Student: The target is a bacterial DNA/RNA non-specific endonuclease.

Target sequence: MSDSAFDKTGKLKPNVKYKTGEFGYHGETDELGRLSRSHTDDLKISTKDRLPHKAKTPGKLKGDHAGHIFGDRFGGSADLDNIVSQLSSVNLSKFKKIENQWAKALKEVPPKSVKVDVKVNYKGNDVRPSSFEVLWKINGEPKRLKISNIK

Starting minibinder: LANFSYDELYDFLSAIEYEYLTEEQYSDPEYREAYRERLIADIQNGDPEALEILAKGFGFSSYEEFEAFMESDSDILTEEEWIALFGEFLQ

Structure prediction before any mutation:
Amino acid sequence: MSDSAFDKTGKLKPNVKYKTGEFGYHGETDELGRLSRSHTDDLKISTKDRLPHKAKTPGKLKGDHAGHIFGDRFGGSADLDNIVSQLSSVNLSKFKKIENQWAKALKEVPPKSVKVDVKVNYKGNDVRPSSFEVLWKINGEPKRLKISNIK
Amino acid sequence: LANFSYDELYDFLSAIEYEYLTEEQYSDPEYREAYRERLIADIQNGDPEALEILAKGFGFSSYEEFEAFMESDSDILTEEEWIALFGEFLQ
């Protein structure tokens, strides 16, 4: 939980930057109080027990679940400072694919460094993400993937 | 392959089971729990029919297509490919 991310009603504050999760990953909100970016220069593997897997998320539709930007295995927060409405198929296919590559790199001997920058896009004033732009670097080598959150 | 955790599969099936169950089955919480448990076990044991259900749930026509997707880097751009397509370093 990050005090700087949430107002007194438990909603994300607009236009703030905060640290979140087990390893203090960086998050940002836009002018409408929506999670708009999550990033870290030092992605890590968590050794802790997994967090609760259900939460209400803004704009959730059938087929969605509460999707982590930084997943449980990386120590990502289970609160709305890291959780959005995400198609479950997107989570277990497209996000899983790149997360597997990150985890593999971090488990090498010697471990490779992994930097991740996720931009969360919205259509108009929607509170459900329309797409994710994911940039990462493994030992400084940059890669990019855009992931649609629309059926 | 069989690198999905029980919890990942449980969350996934909970989100999409409404597409695979009849209205009677979906209205029955015990049936849904049994469905999830059986399908998860079959997936983790590599049952071909269960793997096809999983792949179709992800939007692929077959498990083979899903595996090819997971092993392909064709949708992931290197810096050089990004520059060639979009000229991003000019922005």

Tutor: The structures are computed rather than measured, so every effect on binding is a prediction too.

Student: Is the binder's Phe12Leu/Ile76Glu mutant predicted to bind more strongly or more weakly than the starting design?

Tutor: More weakly. Phe12, in helix 1, packs on the target's Ser88 and Leu92, and Ile76, in a loop, on its Trp136 and Lys143. The mutant has no reliable pose. A smaller side chain at 12 or a charge beside tryptophan could each spoil the packing.

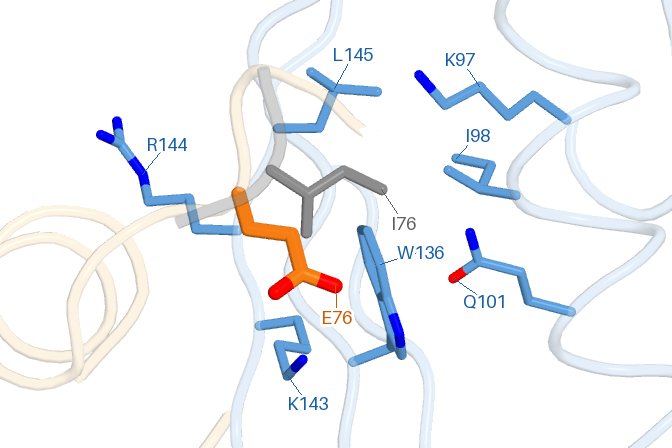
Ile76Glu overlaid on the earlier pose near the target's Trp136 and Lys143, with the old side chain gray, the new one orange and target residues blue. These views use one predicted model apiece and draw its polar contacts as dashes; the text goes by what most predictions agree on, which may be fewer bonds.

Student: Would Phe4Met/Asp75Gln be expected to mature affinity?

Tutor: No, it erodes predicted affinity. Both sit in binder loops. Phe4 rests on the target's Leu92 and Lys96, while Asp75 forms a salt bridge with its Lys97 and touches Leu145. The swaps remove a ring and a charge, and the binder can no longer be placed with confidence.

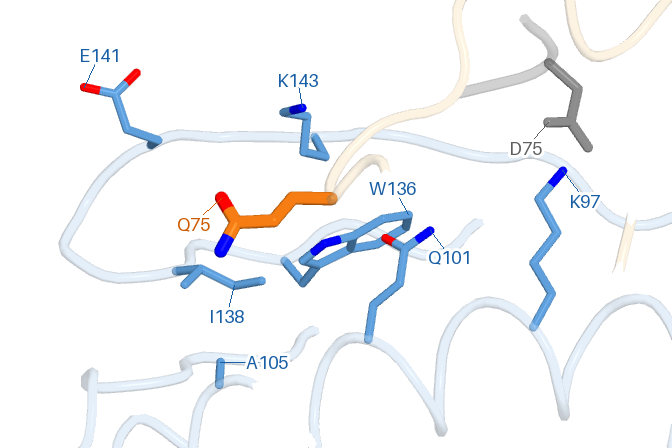
Asp75Gln overlaid on the earlier pose near the target's Lys97, Gln101 and Trp136.

Student: Is Asp11Gln/Ile76Glu a gain or a loss for modeled binding?

Tutor: Seemingly a loss. Asp11, in helix 1, hydrogen-bonds to the target's His53 in the starting design, but the mutant's pose is uncertain. Both mutants carrying Ile76Glu fall behind, which casts suspicion on a charge against the target's Trp136 without isolating it.

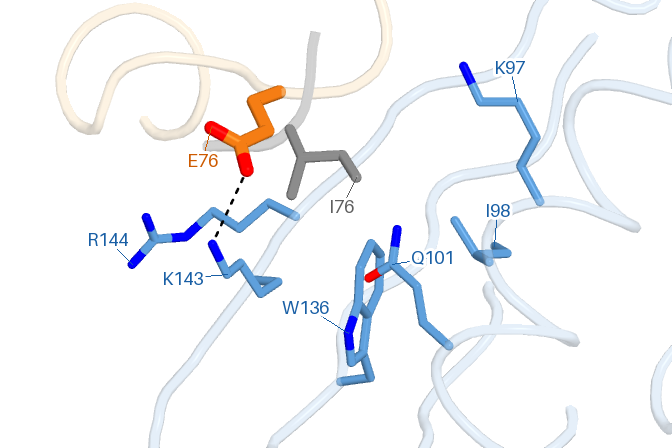
Ile76Glu near the target's Ile98, Trp136 and Lys143.

Student: With Asp75Gln alone, is predicted binding stronger or weaker?

Tutor: Weaker, with no dependable pose. Glutamine can hydrogen-bond but cannot form aspartate's salt bridge with the target's Lys97, so the charge probably matters. This swap could account for the earlier loss with Phe4Met, leaving that one's effect unknown.

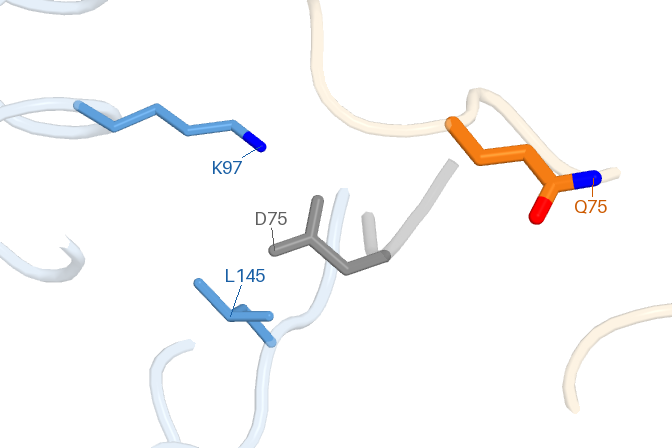
Asp75Gln overlaid on the earlier pose beside the target's Lys97 and Leu145.

Student: Does Ala15His/Asp73Ser mature affinity in the model?

Tutor: No, predicted affinity falls. Ala15, in helix 1, lies against the target's Gly63, and loop residue Asp73 hydrogen-bonds to its Gln101. The mutant finds no convincing pose. Histidine may be too bulky, or serine too short to reach.

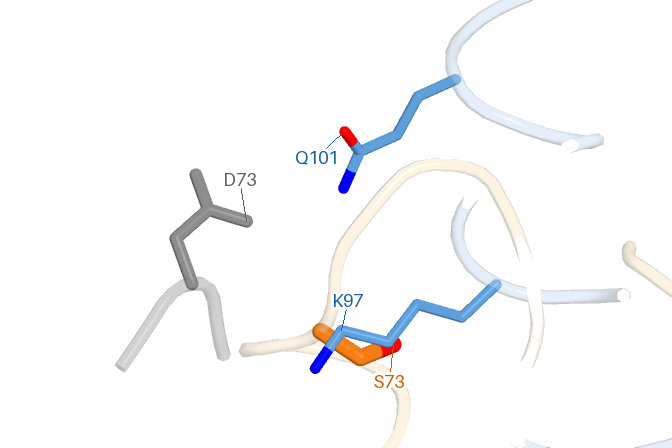
Asp73Ser overlaid on the earlier pose beside the target's Lys97 and Gln101.

Student: Do the predictions make Pro29Glu/Leu90Lys a gain or a loss?

Tutor: Seemingly a gain, and both swaps carry forward. Neither position, 29 in helix 3 or 90 in the tail, touches the target steadily before or after. Elsewhere, the binder's Glu79 trades packing on the target's Pro142 for a salt bridge with Arg144, and the binder's Trp82 gains the target's Glu133 and Lys146. Any benefit looks indirect, and neither swap can be singled out.

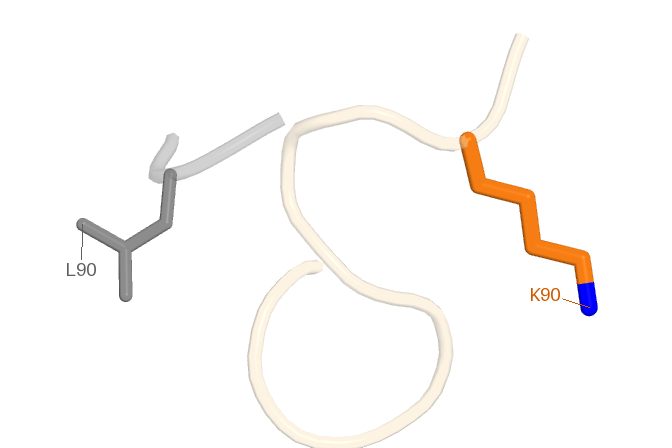
Leu90Lys with the old binder overlaid on the new pose, and no target residue near enough to draw.

Student: Against this new best design so far, is Glu8Arg/Glu19Trp modeled as stronger or weaker?

Tutor: Much weaker. In helix 1, Glu8 pairs with the target's Lys96 and packs on its Leu92, while Glu19 pairs with its Lys151. The mutant has no trustworthy pose. Removing both acids and bringing arginine toward a lysine plausibly suits this basic surface poorly.

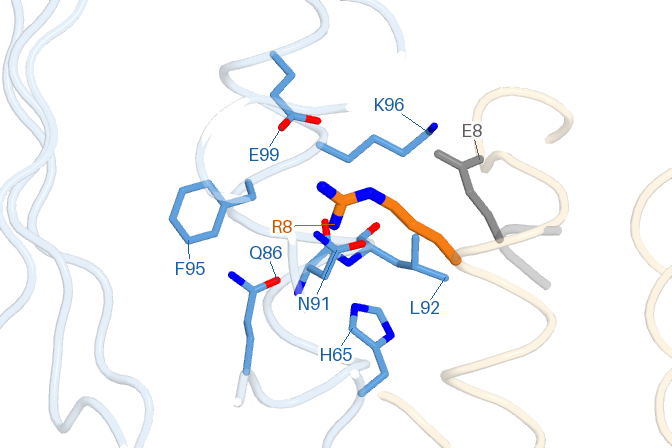
Glu8Arg overlaid on the earlier pose near the target's Leu92, Lys96 and Glu99.

Student: Would Phe69Asp count as affinity-maturing in the predictions?

Tutor: No, computed affinity drops. Phe69, in helix 5, packs on the target's Ser93, Lys94 and Lys97. Aspartate keeps the backbone hydrogen bond to Lys97 but loses that packing. The binder's Asp75 gains a salt bridge to the target's Lys94, while Ala15 loses a backbone bond to the target's Gly63. Lysines have long hydrocarbon stems, and covering these apparently matters more here than adding charge.

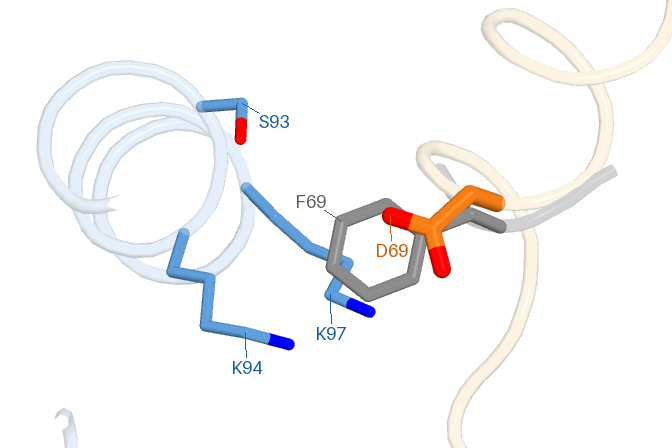
Phe69Asp beside the target's Ser93, Lys94 and Lys97.

Student: Is Met70His/Ser72Gln an expected gain or loss?

Tutor: Seemingly a large loss. Met70, in helix 5, lies against the target's Ser93, Lys96 and Lys97, and the backbone of loop residue Ser72 bonds to that same Lys97. The mutant's placement is unresolved. A rigid, polar histidine may fit worse than flexible methionine, or glutamine may disturb the loop.

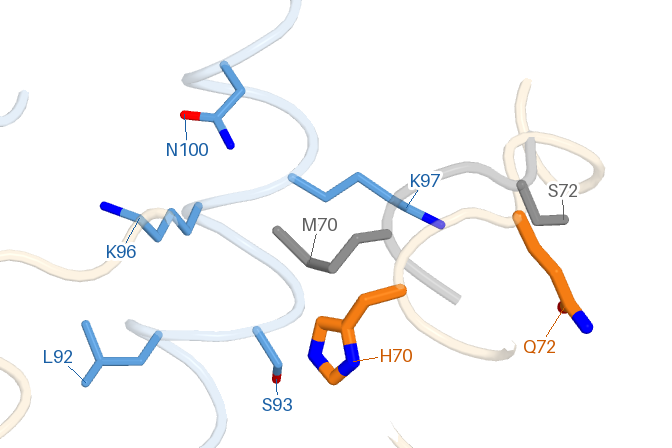
Met70His/Ser72Gln overlaid on the earlier pose near the target's Ser93, Lys96 and Lys97.

Student: Stronger or weaker predicted binding for Phe12Ser/Ala15Tyr?

Tutor: Weaker. Phe12 packs on the target's Ser88, Ser89 and Leu92, whereas serine only grazes Ser88 and Leu92. Ala15 packs and backbone-bonds with the target's Gly63, which tyrosine hardly reaches. The pose moves, and the binder's Phe4 loses the target's Lys96, while Tyr18 and Glu19 lose its Lys151. Shrinking one side chain and enlarging its neighbor probably unseats helix 1.

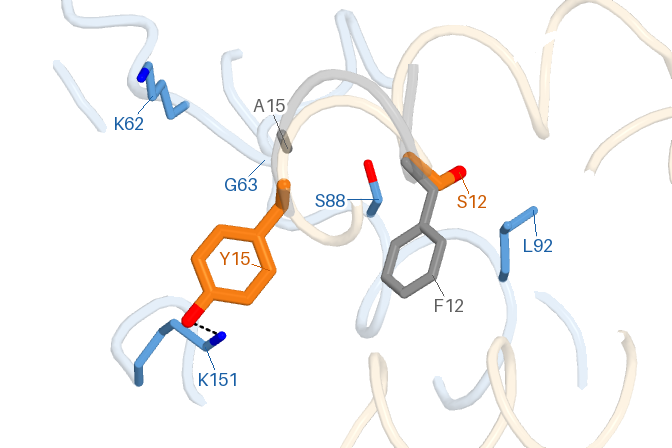
Phe12Ser/Ala15Tyr near the target's Gly63, Ser88 and Leu92, with the old binder overlaid on the new pose.

Student: Is Asp11Glu predicted to mature affinity?

Tutor: No, modeled affinity stays about flat, and the swap isn't kept. The longer acid retains the hydrogen bond to the target's His53 and adds a salt bridge to its Arg50. The contacts don't explain why that brings no benefit.

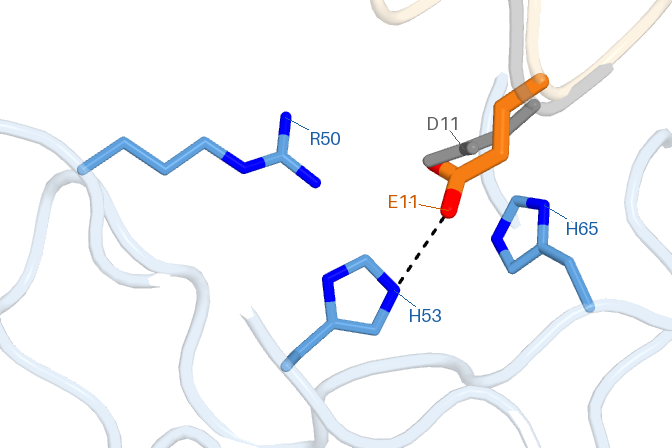
Asp11Glu near the target's Arg50, His53 and His65.

Student: Does Phe12Met/Phe69Tyr come out as a computed gain or loss?

Tutor: Seemingly a gain, so both swaps join the best design so far. The pose shifts, and position 12 leaves the target's Ser88, Ser89 and Leu92 to pack on Lys96. Tyr69 keeps a ring on the target's Ser93, Lys94 and Lys97, though its backbone bond goes. The binder's Asp7 and Glu8 gain salt bridges to the target's Lys107 and Lys104 respectively, and Glu8 moves from the target's Leu92 to Asn100. The binder's Phe4 loses its packing. Reseating helix 1 may be what helps, but neither swap is isolated.

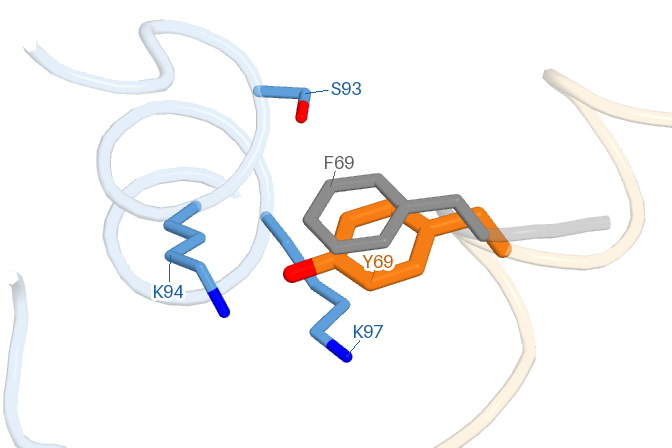
Phe69Tyr beside the target's Ser93, Lys94 and Lys97.

Student: Should Ile76Leu/Leu77Gln bind more strongly or more weakly, by prediction?

Tutor: Far more weakly. Ile76 now nestles among the target's Lys97, Ile98, Trp136 and Lys143, and leucine keeps only Trp136. Gln77 preserves the loop's backbone bond to the target's Arg144 and packs on it. The pose moves, with the binder's Tyr69 and Ser72 gaining bonds to the target's Lys97, but Phe60, Asp75 and Phe89 losing packing. Isoleucine's branching may fit better, though Leu77Gln could share the blame.

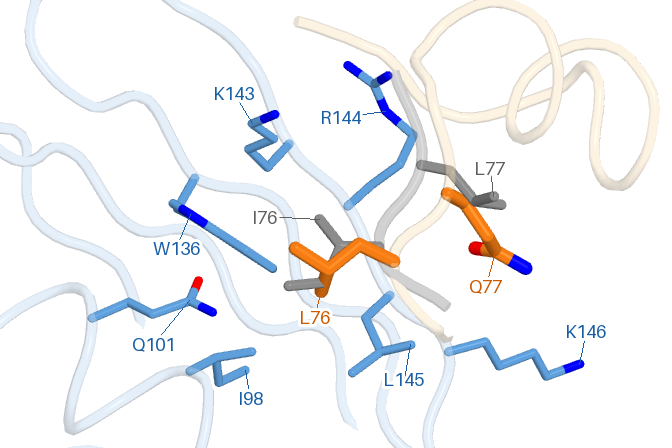
Ile76Leu/Leu77Gln near the target's Ile98, Trp136, Lys143 and Arg144.

Student: Would Tyr10Glu/Phe58Asn be modeled as an affinity-maturing change?

Tutor: No, it sharply erodes predicted affinity. Tyr10, in helix 1, rests on the target's Arg50, and Phe58, in helix 4, covers its Leu92, Ser93 and Lys96. With both rings gone, no credible pose emerges. Smaller polar side chains presumably cannot replace that packing.

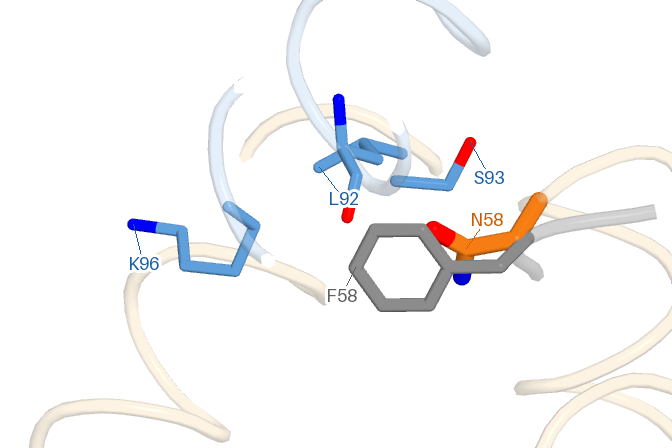
Phe58Asn beside the target's Leu92, Ser93 and Lys96.

Student: Is Asp73Lys a gain or a loss in the model?

Tutor: Seemingly a heavy loss, with no settled pose. Asp73 hydrogen-bonds to the target's Gln101, close to its Lys97. Lysine cannot accept a hydrogen bond as aspartate does, and its charge probably meets repulsion. The earlier loss involving Asp73Ser also fits a preference for aspartate.

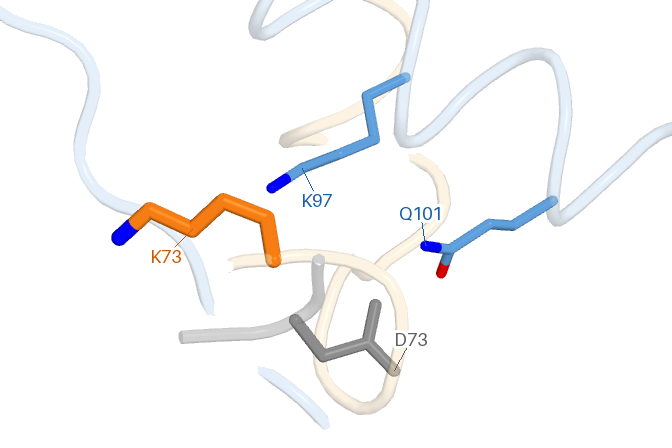
Asp73Lys overlaid on the earlier pose beside the target's Lys97 and Gln101.

Student: For Gly57Ala, is expected binding stronger or weaker?

Tutor: Stronger in the model, and the swap is kept. Gly57, in helix 4, has no steady contact, and alanine just brushes the target's Ser89. The binder's Glu19 gains packing on that serine, while Phe60 and Phe89 lose theirs on the target. These contacts hardly explain the gain. Alanine favors helices more than glycine does, so it may steady the helix carrying Phe58.

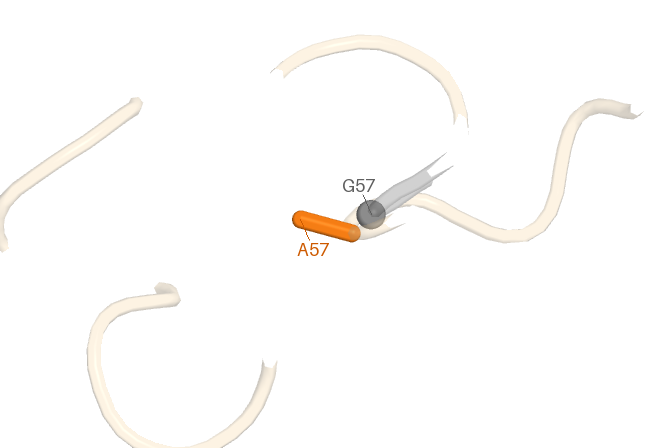
Gly57Ala, with no target residue near enough to draw.

Student: Does Tyr18Leu/Glu29Arg mature computed affinity?

Tutor: No, predicted affinity declines. Tyr18, in helix 1, packs on the target's His65, while leucine holds no steady contact. Position 29 goes from grazing the target's Pro58 to grazing its Leu51. The lost contact at 18 may matter, but so may the charge reversal.

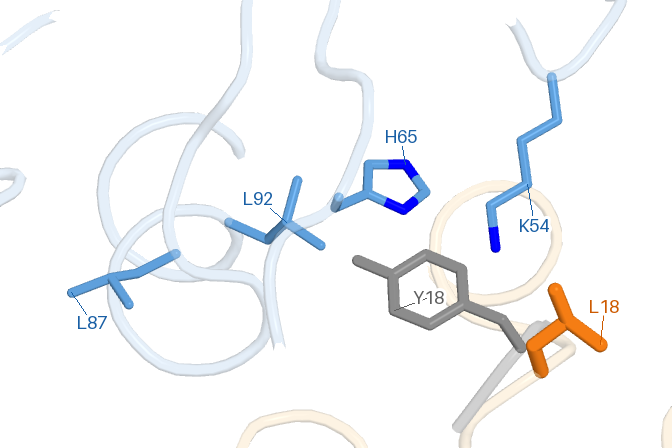
Tyr18Leu near the target's His65, Leu87 and Leu92.

Student: And Tyr18Glu, a predicted gain or loss?

Tutor: Seemingly neither, and it isn't adopted. Glutamate trades packing on the target's His65 for a salt bridge with its Lys60. The binder's Ile16 takes over His65, Tyr26 bonds to Lys60, and Glu19 leaves the target's Ser89. A ring at 18 therefore seems dispensable when other contacts compensate.

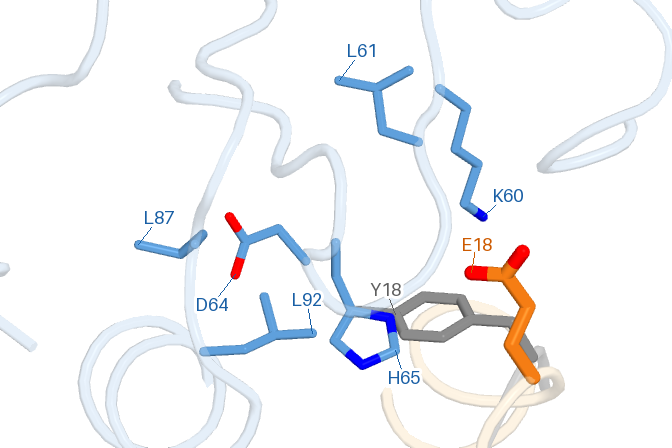
Tyr18Glu near the target's Lys60 and His65.

Student: Which design is best overall?

Tutor: The one carrying Phe12Met/Pro29Glu/Gly57Ala/Phe69Tyr/Leu90Lys. It is predicted to bind far better than the start, with a confidently modeled interface.

Final sequence: LANFSYDELYDMLSAIEYEYLTEEQYSDEEYREAYRERLIADIQNGDPEALEILAKAFGFSSYEEFEAYMESDSDILTEEEWIALFGEFKQ

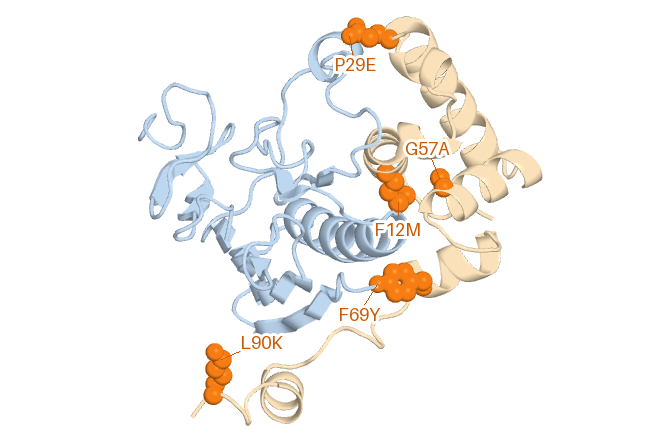
The whole final complex, with the target pale blue, the binder pale orange and side chains that differ from the start as orange spheres.

Student: What does this target want from a binder?

Tutor: The predictions favor nonpolar packing on its lysine-rich helix, surrounded by acids. The binder's Met12, Phe58, Tyr69 and Met70 together cover the target's Leu92, Ser93, Lys94, Lys96 and Lys97. In the following binder loop, Asp73 bonds to the target's Gln101 and Asp75 pairs with its Lys97. The binder's Ile76 packs on the target's Trp136, the Leu77 backbone bonds to its Arg144, and Glu79 and Trp82 also engage that arginine. In helix 1, Asp7, Glu8 and Asp11 meet the target's Lys107, Lys104, Arg73 and Lys96.

Single swaps give the clearest guidance: the predictions favor acids at binder positions 73 and 75, a ring at 69 and alanine over glycine at 57, while 11 and 18 tolerate glutamate in the poses tested. They disfavor lysine at 73, a neutral amide at 75 and a small acid at 69. Paired swaps suggest, less firmly, keeping isoleucine at 76 and avoiding polar replacements at 12, 58 and 70. An extra salt bridge alone does not ensure better predicted binding.